# Reading a nanobody interface with the toxin RelE

An aspartate on a loop, next to a patch of strands bearing aromatic side chains, marks this site on the addiction module toxin RelE from Methanobrevibacter. The binder is a nanobody (VHH). All structures and binding outcomes here are computed, not measured.

Target sequence: MKKYKIQIIRKYKNYLDDLKKSNLSLQNQLCDKIKEIQKNPYKSKFKTIKNTDGCRRARSGDYRIIYFVERETIFITKIDLRKNIYKSNSNVKNFNNNIT

Starting nanobody: QVQLVESGGGMVQPGGSLRLSCAASGFTISNRIMSWVRRAPGKGPEWVSYIFGAFNAILYADSVKGRFTISRDNAKNTLYLQMNSLKPEDTALYYCARVNAYRGGRLYWGQGTQVTVSS

Here is the predicted structure of the unmutated complex.
């Protein structure tokens, strides 16, 4: 099995680190998905995103993880709430809702 | 026709600064994965920085963090690399690259611009 290195944008690495204190269950969920991506980033369920030069997305509950693969490294570029999810009385657009 | 043209290299003393430019044509850089890659004498290619325009995400190699800054000017369709506190180890041919990550990943590179750091 090919061993991929993981590089995570500092903003999202900090977010994951902060989750250790504020929501450990979510932290574990997202990190487990990142480990799944690391084992095989080309699984068919990890769909490519149009107009991003082959970035892919992985679903983790109400979140998506956006990444791309270059050589032997997986670059995690974004972790955000899925754009079309309005979960149970979220009263405003999420802070990443207007990206792209 | 996709083209990437790097410029701004040259000879500089240690501790000096250079600003590299990469003019892109045949595509718009604003939503693309763009990169600076370098090749030192006798070494293989080493990624320096990535910018993912759609999400304004930026990554640096550990060896350049705090010294180099990647940026872009979408109106000029130009990518930049500001290099400060240059070291002899930064001596390399610097390439501007567009990443296409559809299965296997591919880079589209320019001709490169030489940066030489020596006293």
């Amino acid at each position: 099995m090919k061993k991929y290195k993981i590089q995570i944008i500092r903003k999202y690495k900090n977010y994951l680190d902060d989750l250790k204190k504020s929501n450990l269950s979510l932290q574990n969920q997202l990190c487990d998905k990142i480990k799944e991506i690391q084992k095989n980033p080309y699984k068919s369920k990890f769909k490519t995103i149009k107009n991003t030069d082959g970035c892919r997305r992985a679903r983790s509950g109400d979140y998506r993880i956006i990444y791309f693969v270059e050589r032997e490294t997986i670059f995690i570029t974004k972790i955000d709430l899925r754009k079309n999810i309005y979960k149970s009385n979220s009263n405003v657009k999420n802070f990443n809702n207007n990206i792209t | 026709q996709v083209q990437l043209v790097e410029s701004g290299g040259g000879m500089v003393q240690p501790g000096g600064s250079l600003r590299l430019s990469c003019a892109a044509s045949g595509f718009t850089i604003s939503n693309r994965i763009m990169s600076w890659v370098r090749r030192a004498p006798g070494k293989g290619p080493e990624w320096v920085s990535y910018i993912f325009g759609a999400f304004n995400a930026i990554l640096y190699a550990d060896s350049v963090k705090g010294r180099f800054t990647i940026s872009r000017d979408n109106a000029k369709n130009t990518l930049y690399l500001q290099m400060n506190s240059l070291k002899p180890e930064d001596t390399a041919l610097y390439y501007c690259a567009r990443v296409n990550a559809y299965r296997g990943g591919r880079l589209y590179w320019g001709q490169g611009t030489q940066v030489t750091v020596s006293s």

Numbering runs sequentially along each chain, without an antibody scheme. In the starting model, target Asp53 forms salt bridges with binder Arg32 and Arg98, and its backbone hydrogen-bonds to that of binder Ala101. Binder Tyr50 lies against target Phe68 and Phe75 and hydrogen-bonds to target Glu70.

Every edit is made in the binder. Each trial starts from the best design so far, called the parent, and is compared with it.

## Trial 1

Q: What do Ala57Asn in CDR2 and Gly105Arg in CDR3 do?

A: The pair is predicted to be neutral, so the parent stays. Both positions remain marginal: Asn57 grazes target Thr77, Asn98 and Ile99, and Arg105 comes near target Glu70 and Arg71 without forming a salt bridge.

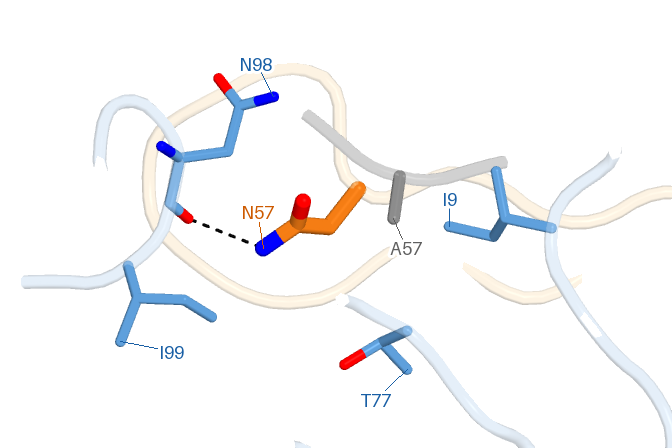
Ala57Asn, with the old side chain in gray, the new one in orange, and target Ile9, Thr77, Asn98 and Ile99 in blue. Throughout, dashed lines are the polar contacts of just the one model drawn; the description keeps to bonds found in a majority of the models.

## Trial 2

Q: How does Tyr102Asn in CDR3 fare?

A: Predicted binding is essentially unchanged, and the edit is set aside. Tyrosine rests on target Thr48, Asp53 and Gly54, which the smaller asparagine only brushes in a shifted pose. New contacts from binder Ile33 and Phe52 may compensate.

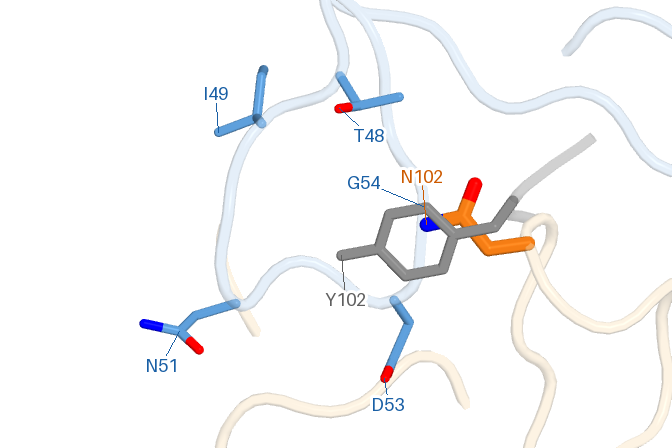
Tyr102Asn near target Thr48, Asp53 and Gly54.

## Trial 3

Q: What follows from Leu107Thr in CDR3?

A: The edit is predicted to be beneficial and enters the parent. Either side chain only skims target Glu70, although a small polar residue may suit that acidic neighbor better. Elsewhere, binder Ile33 gains a backbone hydrogen bond to target Asp53 and binder Phe55 meets target Cys55, so the effect may be indirect.

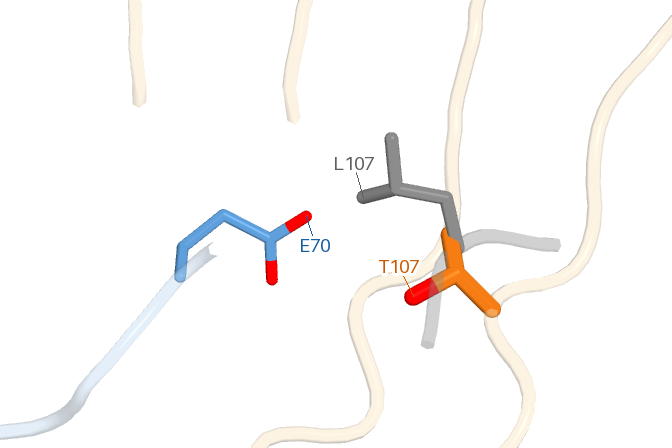
Leu107Thr beside target Glu70.

## Trial 4

Q: What happens with Ile33Leu in CDR1 plus Phe52Val, Ile58Phe and Leu59Asn in CDR2?

A: Together they are predicted to stabilize the complex, and all are carried forward. The pose shifts, and Val52 reaches target Phe68 and Thr77 as the larger ring did. Leu33 loses target Cys55, Asn59 loses target Phe75, and Phe58 has no lasting contact. Binder Ala54 now meets target Thr52, while binder Tyr50 trades target Glu70 for Thr77. No single edit can take the credit.

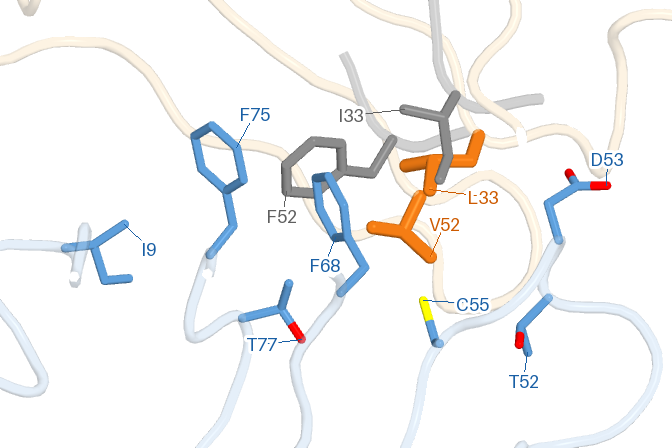
Ile33Leu and Phe52Val with target Asp53, Cys55, Phe68 and Thr77.

## Trial 5

Q: What is the effect of Tyr50Val and Ile51Tyr in CDR2?

A: Predicted binding is reduced, so the parent stands. In a shifted pose, Val50 keeps target Phe68 and Phe75 but lacks tyrosine's contact with Thr77. Position 51 does not steadily engage the target in either form. The shorter reach at 50 is a plausible cause, though Tyr51 could also disturb the nanobody itself.

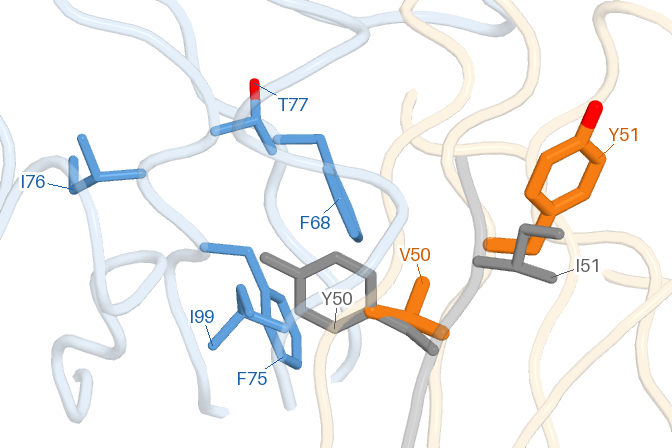
Tyr50Val and Ile51Tyr with target Phe68, Phe75 and Thr77.

## Trial 6

Q: How do Leu33Ile in CDR1 and Asn59Leu in CDR2, both returns to starting residues, perform?

A: They bring a predicted gain and form the new parent. Ile33 keeps leucine's contacts with target Asp53 and Phe68. Leu59 touches target Phe75 as well as Ile9, a nonpolar surface that probably suits it better than an amide. The pose also shifts, restoring the hydrogen bond from binder Tyr50 to target Glu70. These contributions cannot be separated.

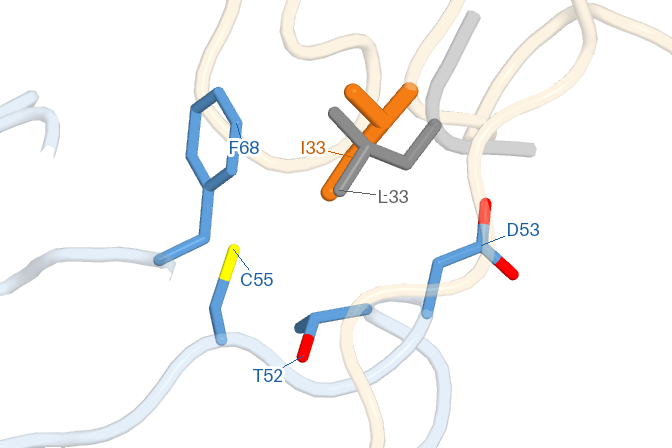
Leu33Ile among target Thr52, Asp53, Cys55 and Phe68.

## Trial 7

Q: What does Arg32Asn in CDR1 do?

A: It is predicted to be neutral, and Arg32 stays. The salt bridge to target Asp53 becomes a hydrogen bond, with close contact preserved. This suggests that an uncharged donor can stand in for the positive charge.

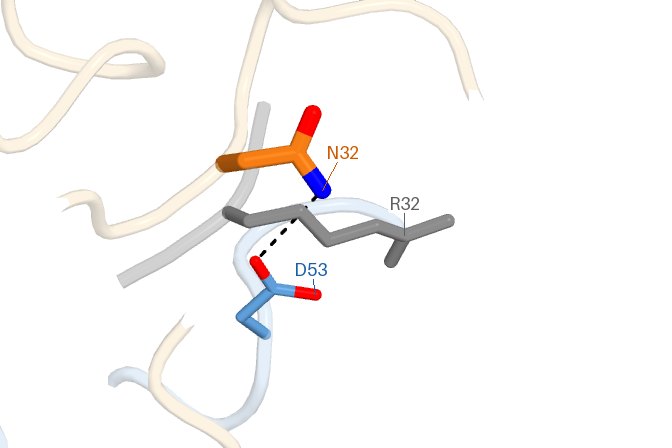
Arg32Asn beside target Asp53.

## Trial 8

Q: What does Arg32Tyr do at the same position?

A: It is predicted to be deleterious and is dropped. Tyrosine lies against target Asp53 but replaces the salt bridge with no polar bond. Binder Ile33 also loses its packing and backbone hydrogen bond to that aspartate, so the ring may unsettle the fit around the loop.

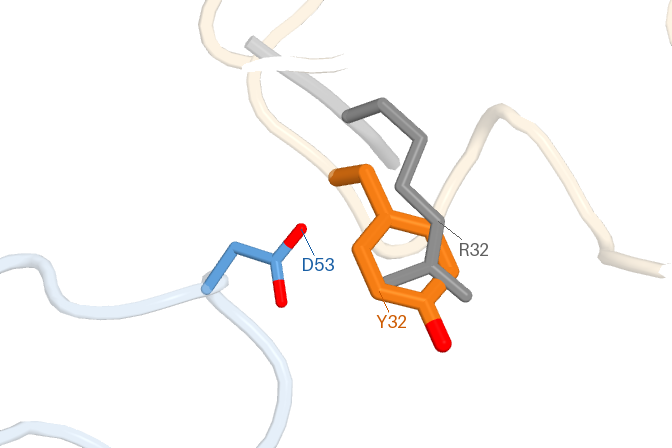
Arg32Tyr beside target Asp53.

## Trial 9

Q: What comes of Ile33His, Phe58Trp, Ala101Arg and Tyr102Asn, spread over all three CDRs?

A: The result is a large predicted loss, and the parent is retained. His33 keeps isoleucine's contacts, and Trp58 reaches target Val92 and Phe95. Arg101 forms a salt bridge with target Glu70 but gives up alanine's fit against Gly54 and Phe68. Asn102 trades tyrosine's packing for a hydrogen bond to the target Gly54 backbone. The pose shifts, and the new polar bonds apparently cannot repay the lost packing, though blame cannot be assigned to one edit.

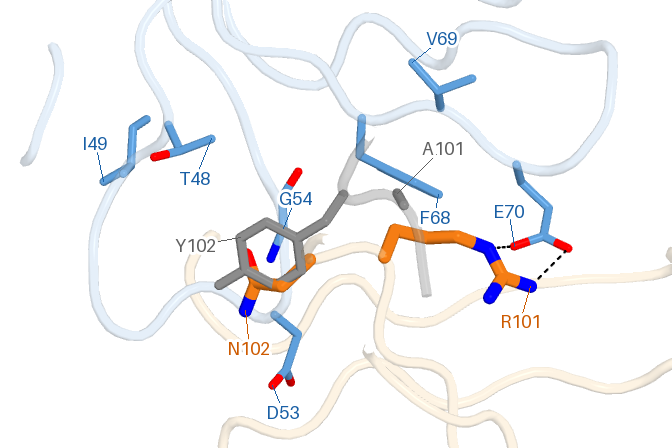
Ala101Arg and Tyr102Asn with target Thr48, Asp53, Gly54, Phe68 and Glu70.

## Trial 10

Q: How do Ala57Val in CDR2 and Ala101Tyr in CDR3 fare?

A: They are predicted to destabilize the complex greatly, and neither is kept. Both add contacts: Val57 settles on target Ile9 and Thr77, and Tyr101 hydrogen-bonds to target Glu70. However, the pose moves, separating binder Ile33 from target Phe68 and binder Trp47 from target Gln7. The added bulk may compromise the wider fit.

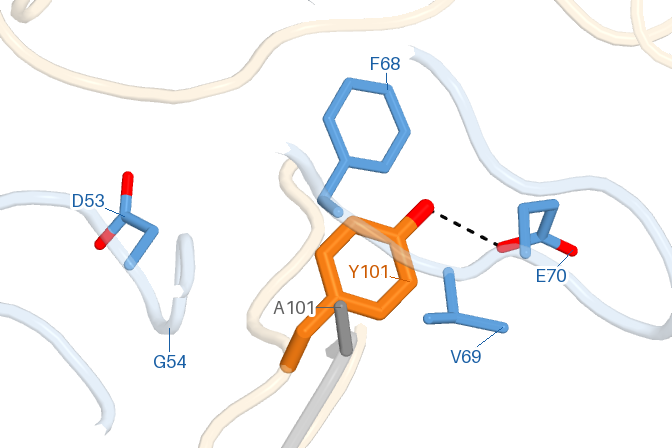
Ala101Tyr with target Asp53, Gly54, Phe68 and Glu70.

## Trial 11

Q: What happens with Val52Ala in CDR2 and Arg98Ser in CDR3?

A: Predicted binding is reduced, leaving the parent in place. Ala52 still touches target Phe68, whereas Ser98 loses the salt bridge to target Asp53 and finds no steady substitute. The missing charge pair is the likelier cause, but it is not tested alone.

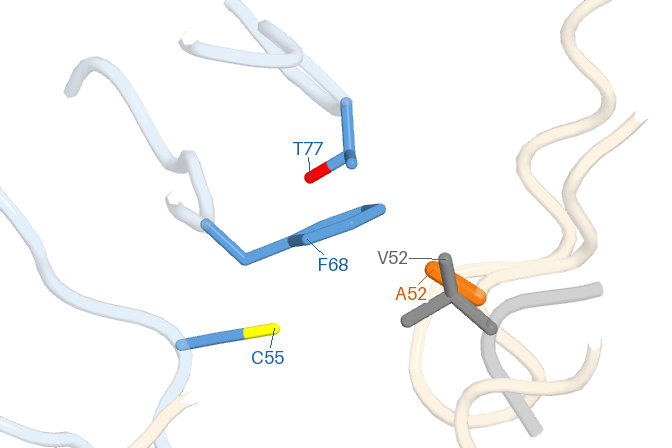
Val52Ala near target Cys55, Phe68 and Thr77.

## Trial 12

Q: What is the effect of Tyr50Val with Asn56Leu in CDR2?

A: The pair is predicted to be deleterious and is not adopted. Valine preserves contact with target Phe68 and Phe75 but loses both packing and the hydrogen bond at Glu70. Leu56 merely brushes target Asn97, which points toward position 50 as the cause.

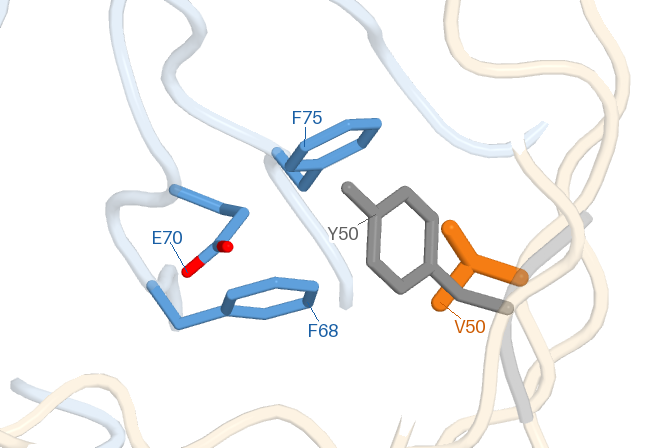
Tyr50Val with target Phe68, Glu70 and Phe75.

## Trial 13

Q: How does Ala101Tyr behave alone?

A: It gives a predicted loss, so Ala101 remains. Tyr101 keeps alanine's contacts and adds packing and a hydrogen bond to target Glu70, but binder Tyr50 loses those same interactions. The tyrosines appear to compete for one partner.

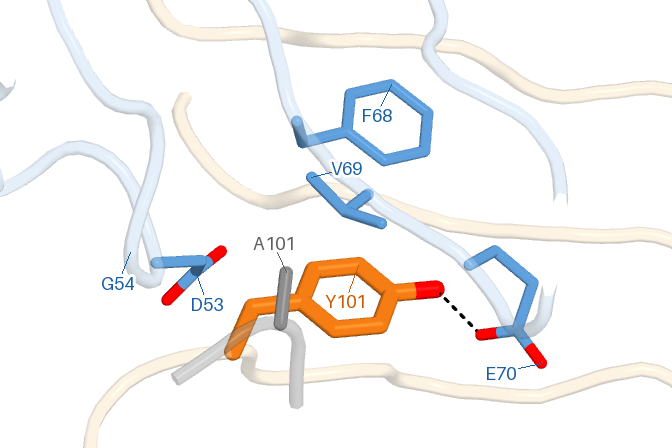
Ala101Tyr among target Asp53, Gly54, Phe68 and Glu70.

## Trial 14

Q: What follows from Asn31Ser and Arg32Lys in CDR1 with Tyr50Phe and Ala57Leu in CDR2?

A: The set is predicted to destabilize the complex and is discarded. Lys32, though positive, makes no salt bridge with target Asp53, and Phe50 lacks the hydroxyl that bonded to target Glu70. Ser31 stays peripheral, while Leu57 meets target Thr77 in a shifted pose. Either missing polar bond could contribute.

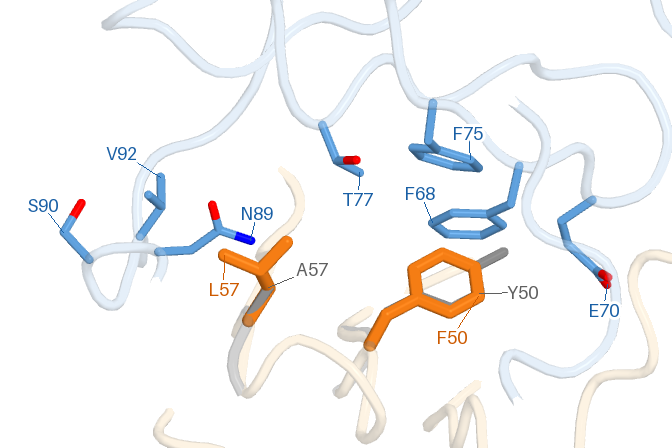
Tyr50Phe and Ala57Leu near target Phe68, Glu70, Phe75 and Thr77, with the old binder laid onto the new pose.

## Trial 15

Q: What does Tyr50Met do by itself?

A: Predicted binding is reduced, and Tyr50 stays. Methionine covers target Phe68 and Phe75 but neither touches nor hydrogen-bonds to Glu70. With no other contacts changing, this suggests that nonpolar coverage is only part of tyrosine's job.

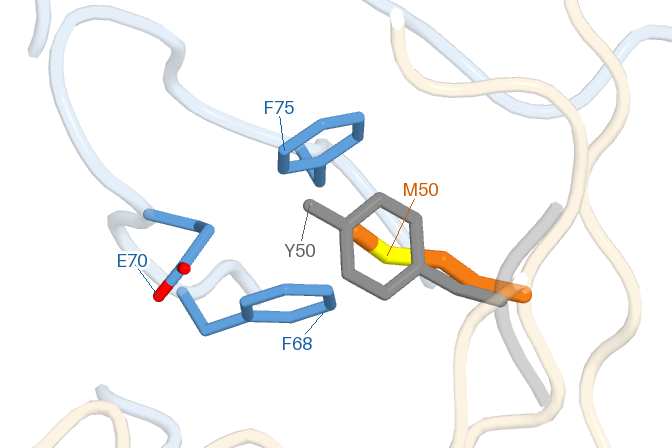
Tyr50Met with target Phe68, Glu70 and Phe75.

## Trial 16

Q: How does Phe58Tyr in CDR2 fare?

A: The edit is predicted to be neutral, so the parent keeps Phe58. Either ring makes only glancing contact with target Ile9, and the added hydroxyl finds no steady partner on the target.

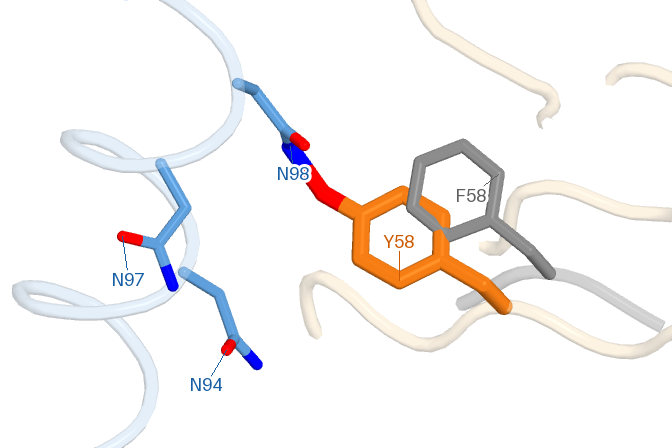
Phe58Tyr near target Asn94, Asn97 and Asn98.

## Trial 17

Q: What comes of Tyr50Asn in CDR2 and Ala101Val in CDR3?

A: They produce a predicted loss and are left behind. Asn50 scarcely reaches target Phe68 and Phe75 and loses Glu70. Val101 extends to that glutamate, while the salt bridge from binder Arg98 to target Asp53 disappears. Both poorer aromatic coverage and crowding at 101 may play a part.

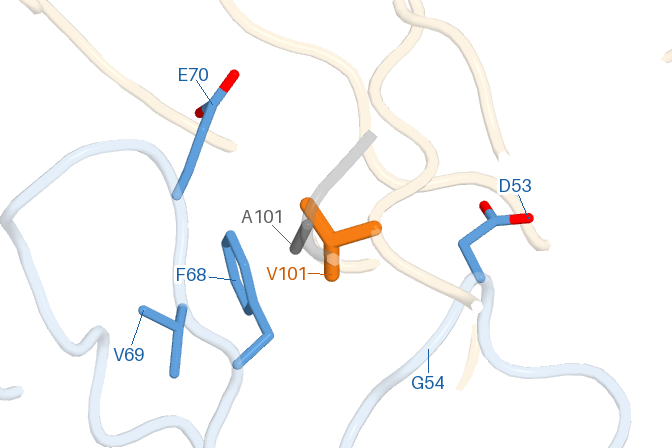
Ala101Val with target Asp53, Gly54, Phe68 and Glu70.

## Trial 18

Q: What happens with Arg32Tyr, Tyr50Phe, Phe58Thr and the CDR3 edit Val99Asn?

A: Predicted binding is sharply reduced, and the parent stands. The variant cannot be placed reliably on the target, so its contacts offer no explanation. In the parent, Arg32 pairs with target Asp53, and binder Tyr50 and Val99 both engage target Glu70, so the edits put several interactions at risk together.

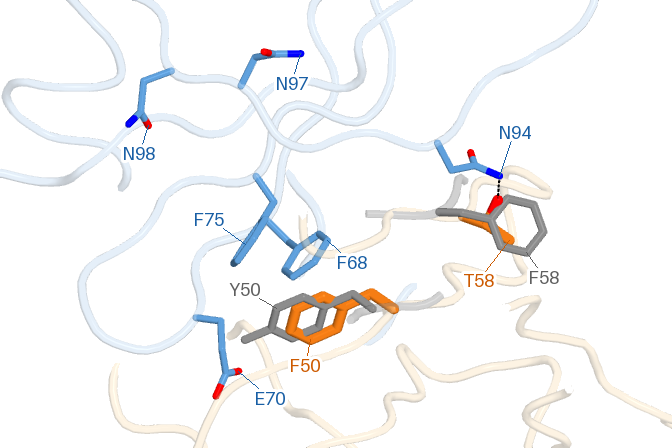
Tyr50Phe and Phe58Thr with target Phe68, Glu70, Phe75, Asn94, Asn97 and Asn98.

## The resulting design

The best design comes from trial 6. It differs from the start by Phe52Val, Ile58Phe and Leu107Thr, with greatly improved predicted binding and a confidently modelled interface.

Final nanobody: QVQLVESGGGMVQPGGSLRLSCAASGFTISNRIMSWVRRAPGKGPEWVSYIVGAFNAFLYADSVKGRFTISRDNAKNTLYLQMNSLKPEDTALYYCARVNAYRGGRTYWGQGTQVTVSS

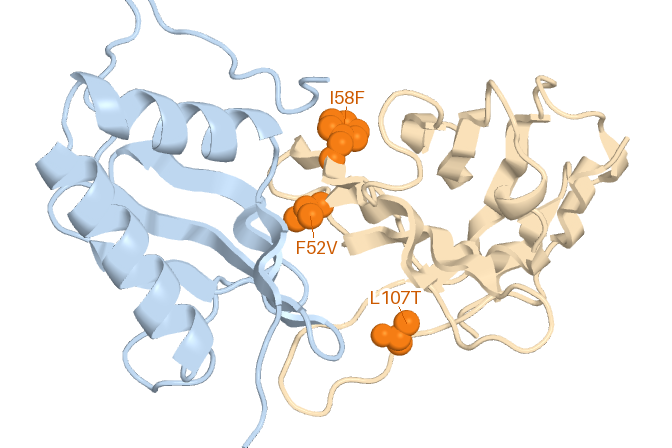
The whole final complex, with the target in pale blue, the binder in pale orange and side chains that differ from the start as orange spheres.

## What this target wants

Around target Asp53, the predictions favor polar partners: arginine or asparagine at binder position 32, probably arginine at 98, and backbone hydrogen bonds involving 33 and 101. Over the strands they favor tyrosine at binder position 50, whose ring covers target Phe68 and Phe75 while its hydroxyl reaches Glu70.

Binder Ile33 with Leu59, and Val52 with Phe58, are favored as pairs, and threonine is preferred to leucine at 107. Binder position 58 tolerates tyrosine, and 102 tolerates asparagine in the starting design.

The predictions argue against tyrosine at binder position 32, replacing Tyr50, and enlarging Ala101, although only tyrosine is tried alone at 101. They favor a small side chain there, leaving room for Tyr50 to span the target's aromatic patch and the neighboring glutamate.